The target is pyridoxal kinase from Staphylococcus, in the sequence modelled here: MNVFEKQLKTAISIGPDAIKTGMLGTQEIIKCAQEAYEASGADYFVVDPVMVCKGEDEVLNPGNTDAMIKYLLPKATVVTPNLFEAGQLSGLGKLSSIEDMKKAAQIIYDKGTPHVIIKGGKALDQDKSYDLYYDGNHFYQLTTDIFQQSYNHGAGCTFAAATTAYLANGKTPKEAVIAAKAFVASAIKNGWKMNDFVGPVDHSAYNRIEHIDVDVTEV

The starting design is a 68-residue minibinder: SIKVSITVALVLPGPDNKRVILISFYYDDDDDKNNYKLIVFDINDGHMYYYDADDDDDAEDILRRLLR

The predicted pose of the binder on its target:
Amino acid sequence: MNVFEKQLKTAISIGPDAIKTGMLGTQEIIKCAQEAYEASGADYFVVDPVMVCKGEDEVLNPGNTDAMIKYLLPKATVVTPNLFEAGQLSGLGKLSSIEDMKKAAQIIYDKGTPHVIIKGGKALDQDKSYDLYYDGNHFYQLTTDIFQQSYNHGAGCTFAAATTAYLANGKTPKEAVIAAKAFVASAIKNGWKMNDFVGPVDHSAYNRIEHIDVDVTEV
Amino acid sequence: SIKVSITVALVLPGPDNKRVILISFYYDDDDDKNNYKLIVFDINDGHMYYYDADDDDDAEDILRRLLR
Repeated sequence: MNVFEKQLKTAISIGPDAIKTGMLGTQEIIKCAQEAYEASGADYFVVDPVMVCKGEDEVLNPGNTDAMIKYLLPKATVVTPNLFEAGQLSGLGKLSSIEDMKKAAQIIYDKGTPHVIIKGGKALDQDKSYDLYYDGNHFYQLTTDIFQQSYNHGAGCTFAAATTAYLANGKTPKEAVIAAKAFVASAIKNGWKMNDFVGPVDHSAYNRIEHIDVDVTEV
Repeated sequence: SIKVSITVALVLPGPDNKRVILISFYYDDDDDKNNYKLIVFDINDGHMYYYDADDDDDAEDILRRLLR
């Protein structure tokens, strides 16, 4: 706890334009993360509501879901759950369709987050990656091709990090999530490893090889 | 075990605002060590640079060099 608090002070002391959470192991840490955002002066708070330990299929502390709902969602600019996480945050459990994702997104929005992006990925379709974006008024389906590569772990962390970077750079939340989906698709297509957040630093595939089109359809 | 990650994003000064630093702070109580990963992300050109830091003082020194 004391080490974590010192790390937070270091992180916010640089005057960040945006903050993203990843794995937050306890309810106390979740509350501290919210407080650090409030103290930071950052304009944007991106919540990646991680619920499963890296490399394990174990759910984190069960009370962490309630703490995320209580402390993080009311302050978040954008929340980026996968299907499982969206099911937990909404209380709907298993989400199996775009219609289920729309219901979950509305519930999550009602908990205080104005921009909700549910990452469906290849869970819904073998050939296409579908994500659902909700801004409080309109539902959009974001679609790319699925590019099969040896390493696609960390794509969720990469998406949330890219969203955070695009927000800090001045994109609207809608523009940021679309750009982030294109960035992740390009990185996967070009074999970039996604381990540990963004992966090894060398070159970004989004800007170097080709722009991946994201199909945006109101649903 | 307790694992934590927080990432901050900062736009670097420049004529086009093309660069964003992503700084990820990791803690894992099973390893009894701090991990800092600093990633410079150039949104237009796609250059990413990765820096490990062993403790808070190293991270602060690296940040100061990058922000100069």

The binder's first strand pairs, backbone to backbone, with the target stretch from D17 to G25. Binder side chains meet the target helix carrying F4, L8 and A11, and also reach target A165, F183 and F197. All structures and binding changes here are computed by a structure prediction model, not measured. Each mutant is built on the best design so far, called the parent.

## Mutant 1

What happens to binding when the binder carries V8I+F25L+A59M? It probably improves. Binder I8 keeps valine's partners, target A11, I14, P16 and I19. Position 25 moves from target T10 and A11 to F4, Q7 and L8, while binder M59 reaches Q7 and the vacated pair. Fuller nonpolar coverage of this helix may explain the gain, though no mutation can be credited alone. This becomes the parent.

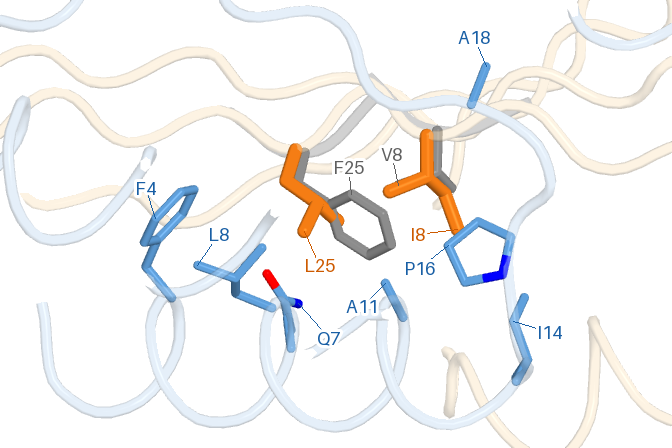
V8I+F25L near target F4, L8, A11 and I14, with old side chains gray, new ones orange and target residues blue. Here and below, any dashes link polar atoms that lie close in one sampled model; only those that persist from model to model count as bonds in the text.

## Mutant 2

Does binding survive V11K intact? Yes, and it is predicted to improve. Binder K11 keeps the backbone hydrogen bond to target D17 and the contact with A168, and adds N169. Lysine's longer reach may help, as may a positive charge near the acidic D17. The mutation is carried forward.

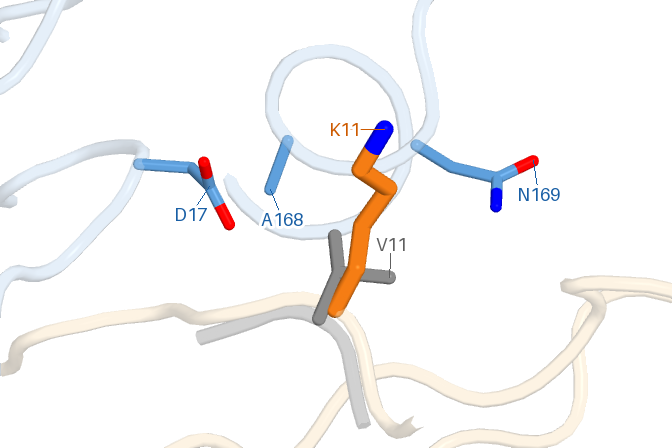
V11K beside target D17, A168 and N169.

## Mutant 3

Does N34E+Y50R gain or lose affinity relative to the parent? Neither; predicted affinity is about the same. Binder position 34 trades target V3 for Q7, and position 50 trades target F197 for V198. These exchanges may simply balance, and the parent stays.

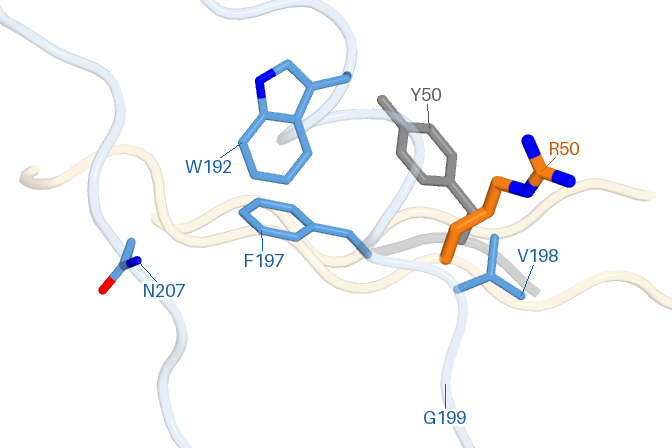
Y50R near target W192, F197 and V198.

## Mutant 4

What's the binding outcome of A9L+I62H? A large predicted reduction. Binder L9 keeps its backbone bonds to target D17 and A18 but now presses against T164 and A165, where leucine may be too bulky. Binder position 62 also loses its hydrophobic contact with target V201. Either change could be responsible, and neither is kept.

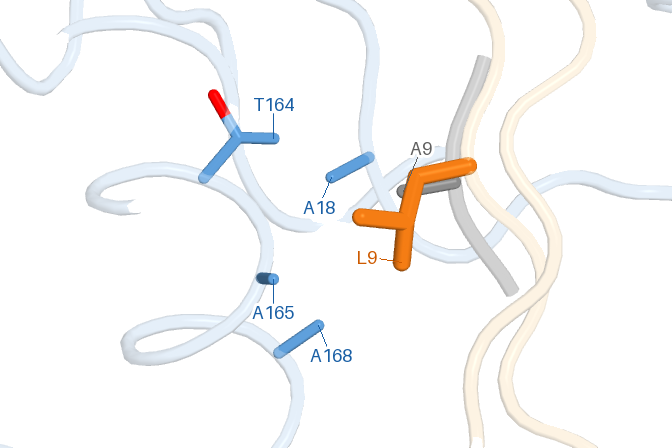
A9L among target A18, T164, A165 and A168.

## Mutant 5

What happens to binding with Y36Q+G46M+Y51M+D52L? It probably deteriorates. Binder M46 reaches target F183, but replacing the two tyrosines loosens the contact with target Q7 and removes the one with D202. The losses seem to outweigh the gain, and the parent stands.

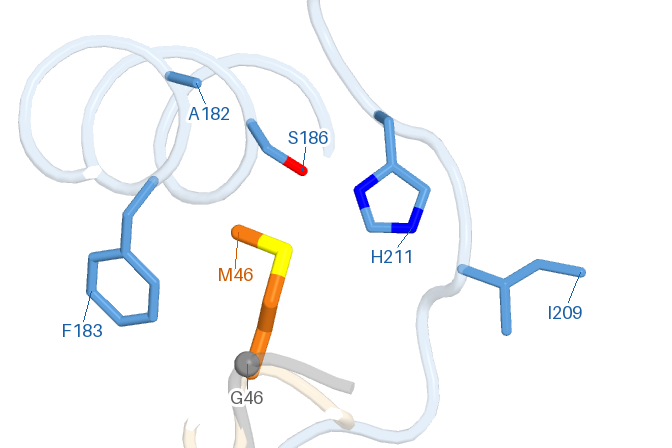
G46M near target F183, S186 and I209.

## Mutant 6

Does binding survive V4F+Y49H+Y50T+D52I intact? No, it weakens in the model. Binder V4 sits among target M1, F4 and I29, whereas phenylalanine meets target V3 and F4, perhaps because the ring cannot fit the same space. The tyrosine contacts with target Y206 and F197 disappear too. The mutant is dropped.

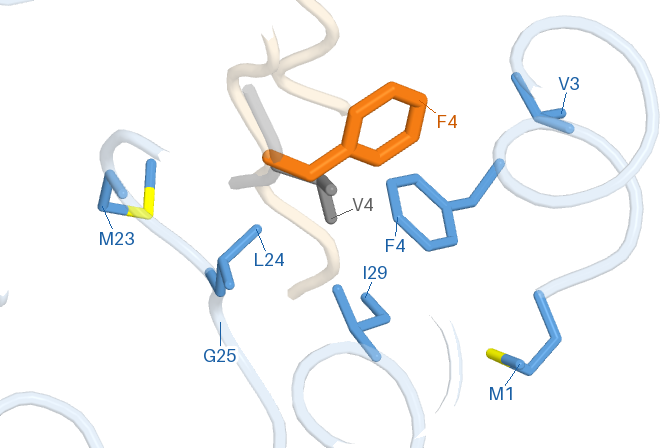
Binder V4F near target M1, V3, F4 and I29.

## Mutant 7

Does T7K+I8Q+D56L gain or lose affinity? It is predicted to lose a great deal. The binder shifts, position 7 loses its backbone pairing with target K20, and position 8 leaves target A11, P16 and I19. Polar glutamine plausibly suits that nonpolar patch poorly. Binder L56 also cannot form aspartate's hydrogen bond to target T10. The parent stays.

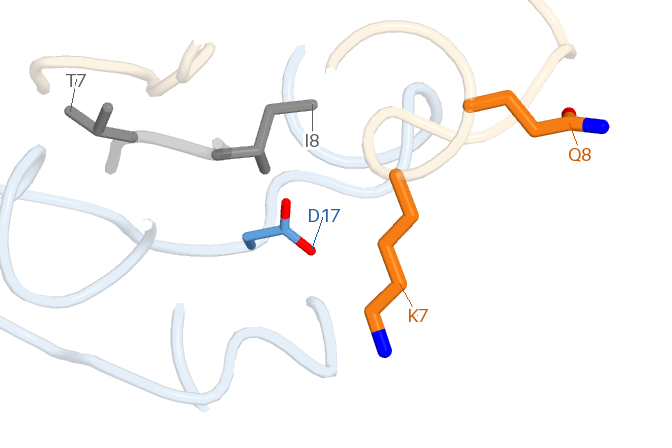
T7K+I8Q with target D17, the old binder overlaid on the new pose.

## Mutant 8

What's the binding outcome of T7I+V20P+I43L+R65M? A steep computed drop. Binder I7 still pairs with target K20, but positions 20 and 43 both lose target N169. Proline lacks a backbone amide hydrogen and may disturb the binder's second strand, though its effect is not isolated. None of these is kept.

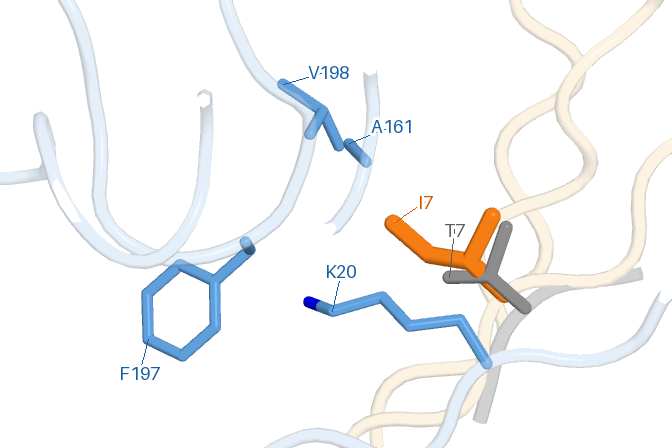
T7I near target K20, A161 and F197.

## Mutant 9

What happens to binding when the binder carries D45T+Y50R? It probably improves. The contacts do not readily explain why: binder T45 only grazes target N207, and position 50 gives up target F197. Elsewhere, binder Y36 gains a hydrogen bond to the backbone of target Q7. Y50R brought no gain alongside N34E, so it cannot be credited alone. This is the new parent.

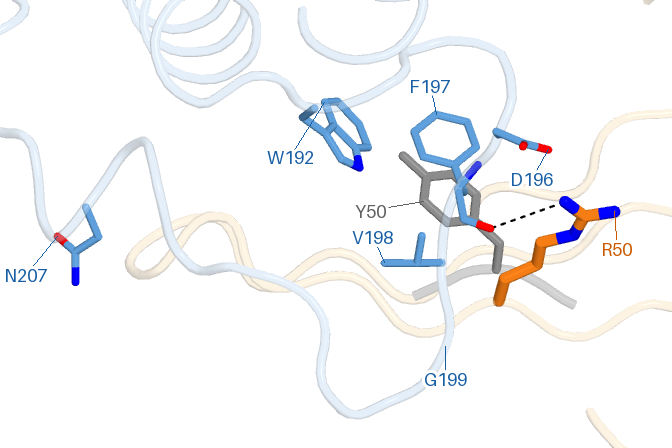
Y50R near target D196, F197 and V198.

## Mutant 10

Does binding survive I23G+I39Q+F41N intact? No, it is expected to weaken. Binder F41 rests against target A165, Y166 and F183, while asparagine merely brushes D202 in a shifted pose. Binder Q39 gains target F197, but this may not offset losing the ring and placing a flexible glycine in a strand. The parent remains.

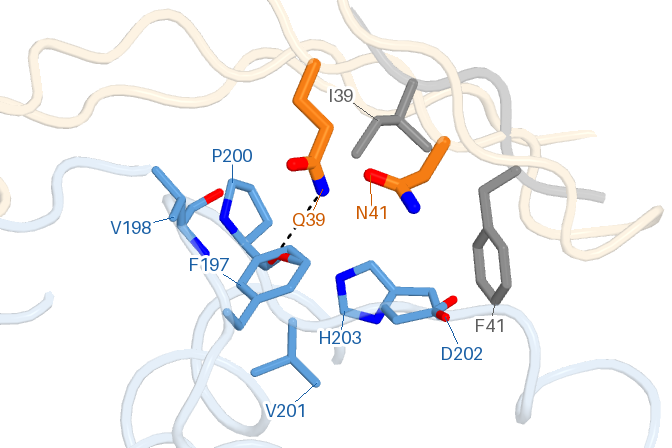
I39Q+F41N near target F197, V201 and D202, the old binder overlaid on the new pose.

## Mutant 11

Does V4A+S5V+H47E+D52F gain or lose affinity? It gains predicted affinity. Binder V5 keeps the backbone bonds to target G22 and M23 and adds a contact with F197. Binder A4 retains target F4 but loses I29, and binder E47 and F52 make no lasting contact. Valine, nonpolar and well suited to strands, is a plausible contributor. All four mutations are carried forward.

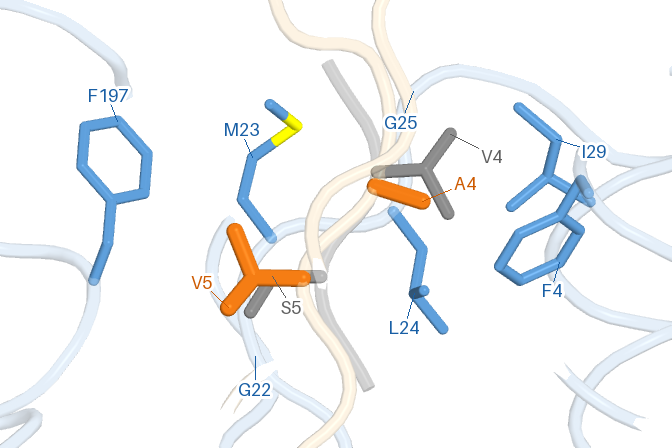
V4A+S5V near target F4, G22, M23 and F197.

## Mutant 12

What's the binding outcome of A9S+L10Q+F41I+T45V? A large modelled reduction. Binder S9 keeps alanine's contacts, but Q10 exchanges nonpolar contact with target I14 and P16 for hydrogen bonds to the target backbone. Binder I41 loses target W192 and scarcely reaches F183, and the pose shifts. Lost hydrophobic contact is a likely cause, and the mutant is set aside.

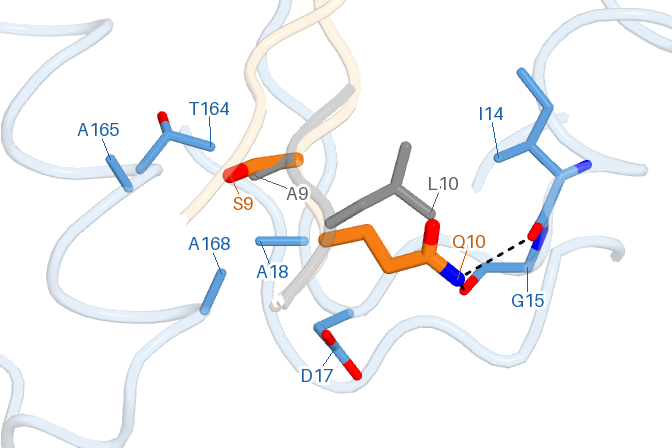
A9S+L10Q near target I14, G15, D17 and T164.

## Mutant 13

What happens to binding with N34E+K37I+D56R? It probably stays level. Binder E34 meets target Q7 and binder R56 leans on target T10, while I37 stays off the interface. Extra contact with these polar helix residues appears to add little, or is offset by losses elsewhere. The parent is unchanged.

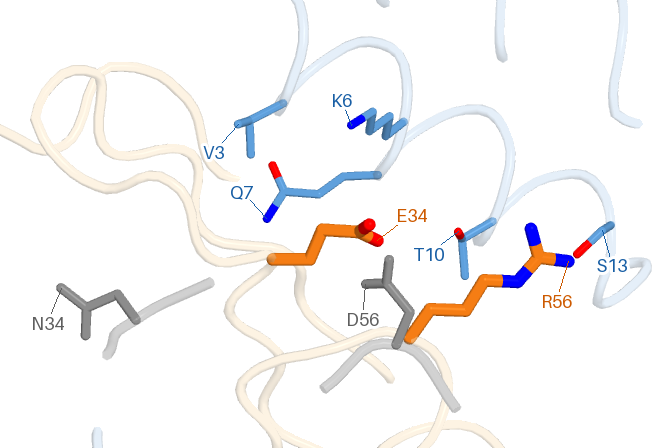
N34E+D56R near target K6, Q7 and T10, the old binder overlaid on the new pose.

## Mutant 14

Does binding survive L10N+F41Y+I43L intact? No, predicted binding weakens. Binder N10 and Y41 form hydrogen bonds to target G15 and Y166 but lose I14 and W192, respectively. Binder L43 loses target A162, A165 and F183 as the pose shifts. Again, polar bonds seem a poor exchange for nonpolar contact, and the parent stays.

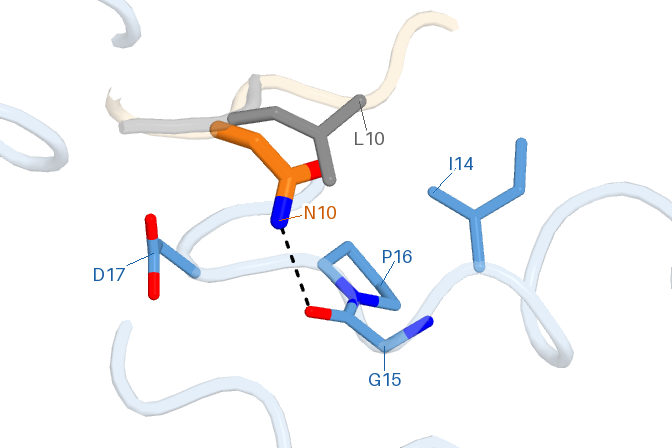
L10N beside target I14, G15, P16 and D17.

## Mutant 15

Does D56N gain or lose affinity? It loses affinity in the prediction. Binder N56 gains a hydrogen bond to target T10, so its own contacts do not explain the decline. Losing a negative charge near target K6 may matter, as may the lost backbone bond between binder Y26 and target Q7. The mutation is not kept.

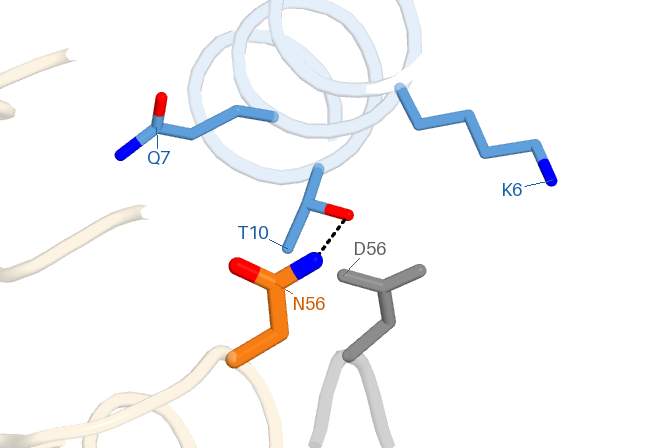
D56N near target K6, Q7 and T10.

## What the target wants

The best design is mutant 11, which carries V4A+S5V+V8I+V11K+F25L+D45T+H47E+Y50R+D52F+A59M. Its interface is confidently modelled, and its predicted binding is far better than the starting design's.

Its sequence is: SIKAVITIALKLPGPDNKRVILISLYYDDDDDKNNYKLIVFDINTGEMYRYFADDDDDMEDILRRLLR

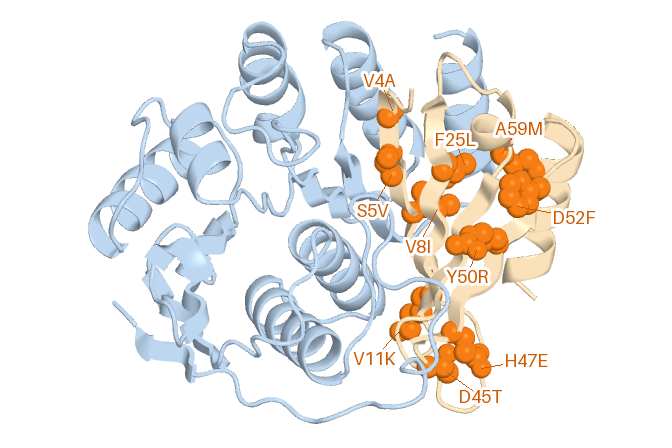
The final complex, with the target pale blue, the binder pale orange and side chains that differ from the start as orange spheres.

The predictions favor a binder whose residues 3 to 11 pair along the target backbone from G25 to D17. On that strand they favor compact side chains at binder positions 4, 5 and 9, and aliphatic ones at 6, 8 and 10 to cover target L8, A11, I14 and P16. Lysine at binder position 11, near target D17 and N169, is the only gain traced to a single mutation; most other preferences are inferred from combined changes or retained contacts.

Beyond the strand, the favored binder keeps nonpolar V20 and L22 against target A165, and aromatic F41 and branched I43 against target F183. The predictions argue against polar replacements at binder positions 8, 10 and 41, bulk at 4 and 9, proline or glycine in the second strand, and asparagine in place of D56.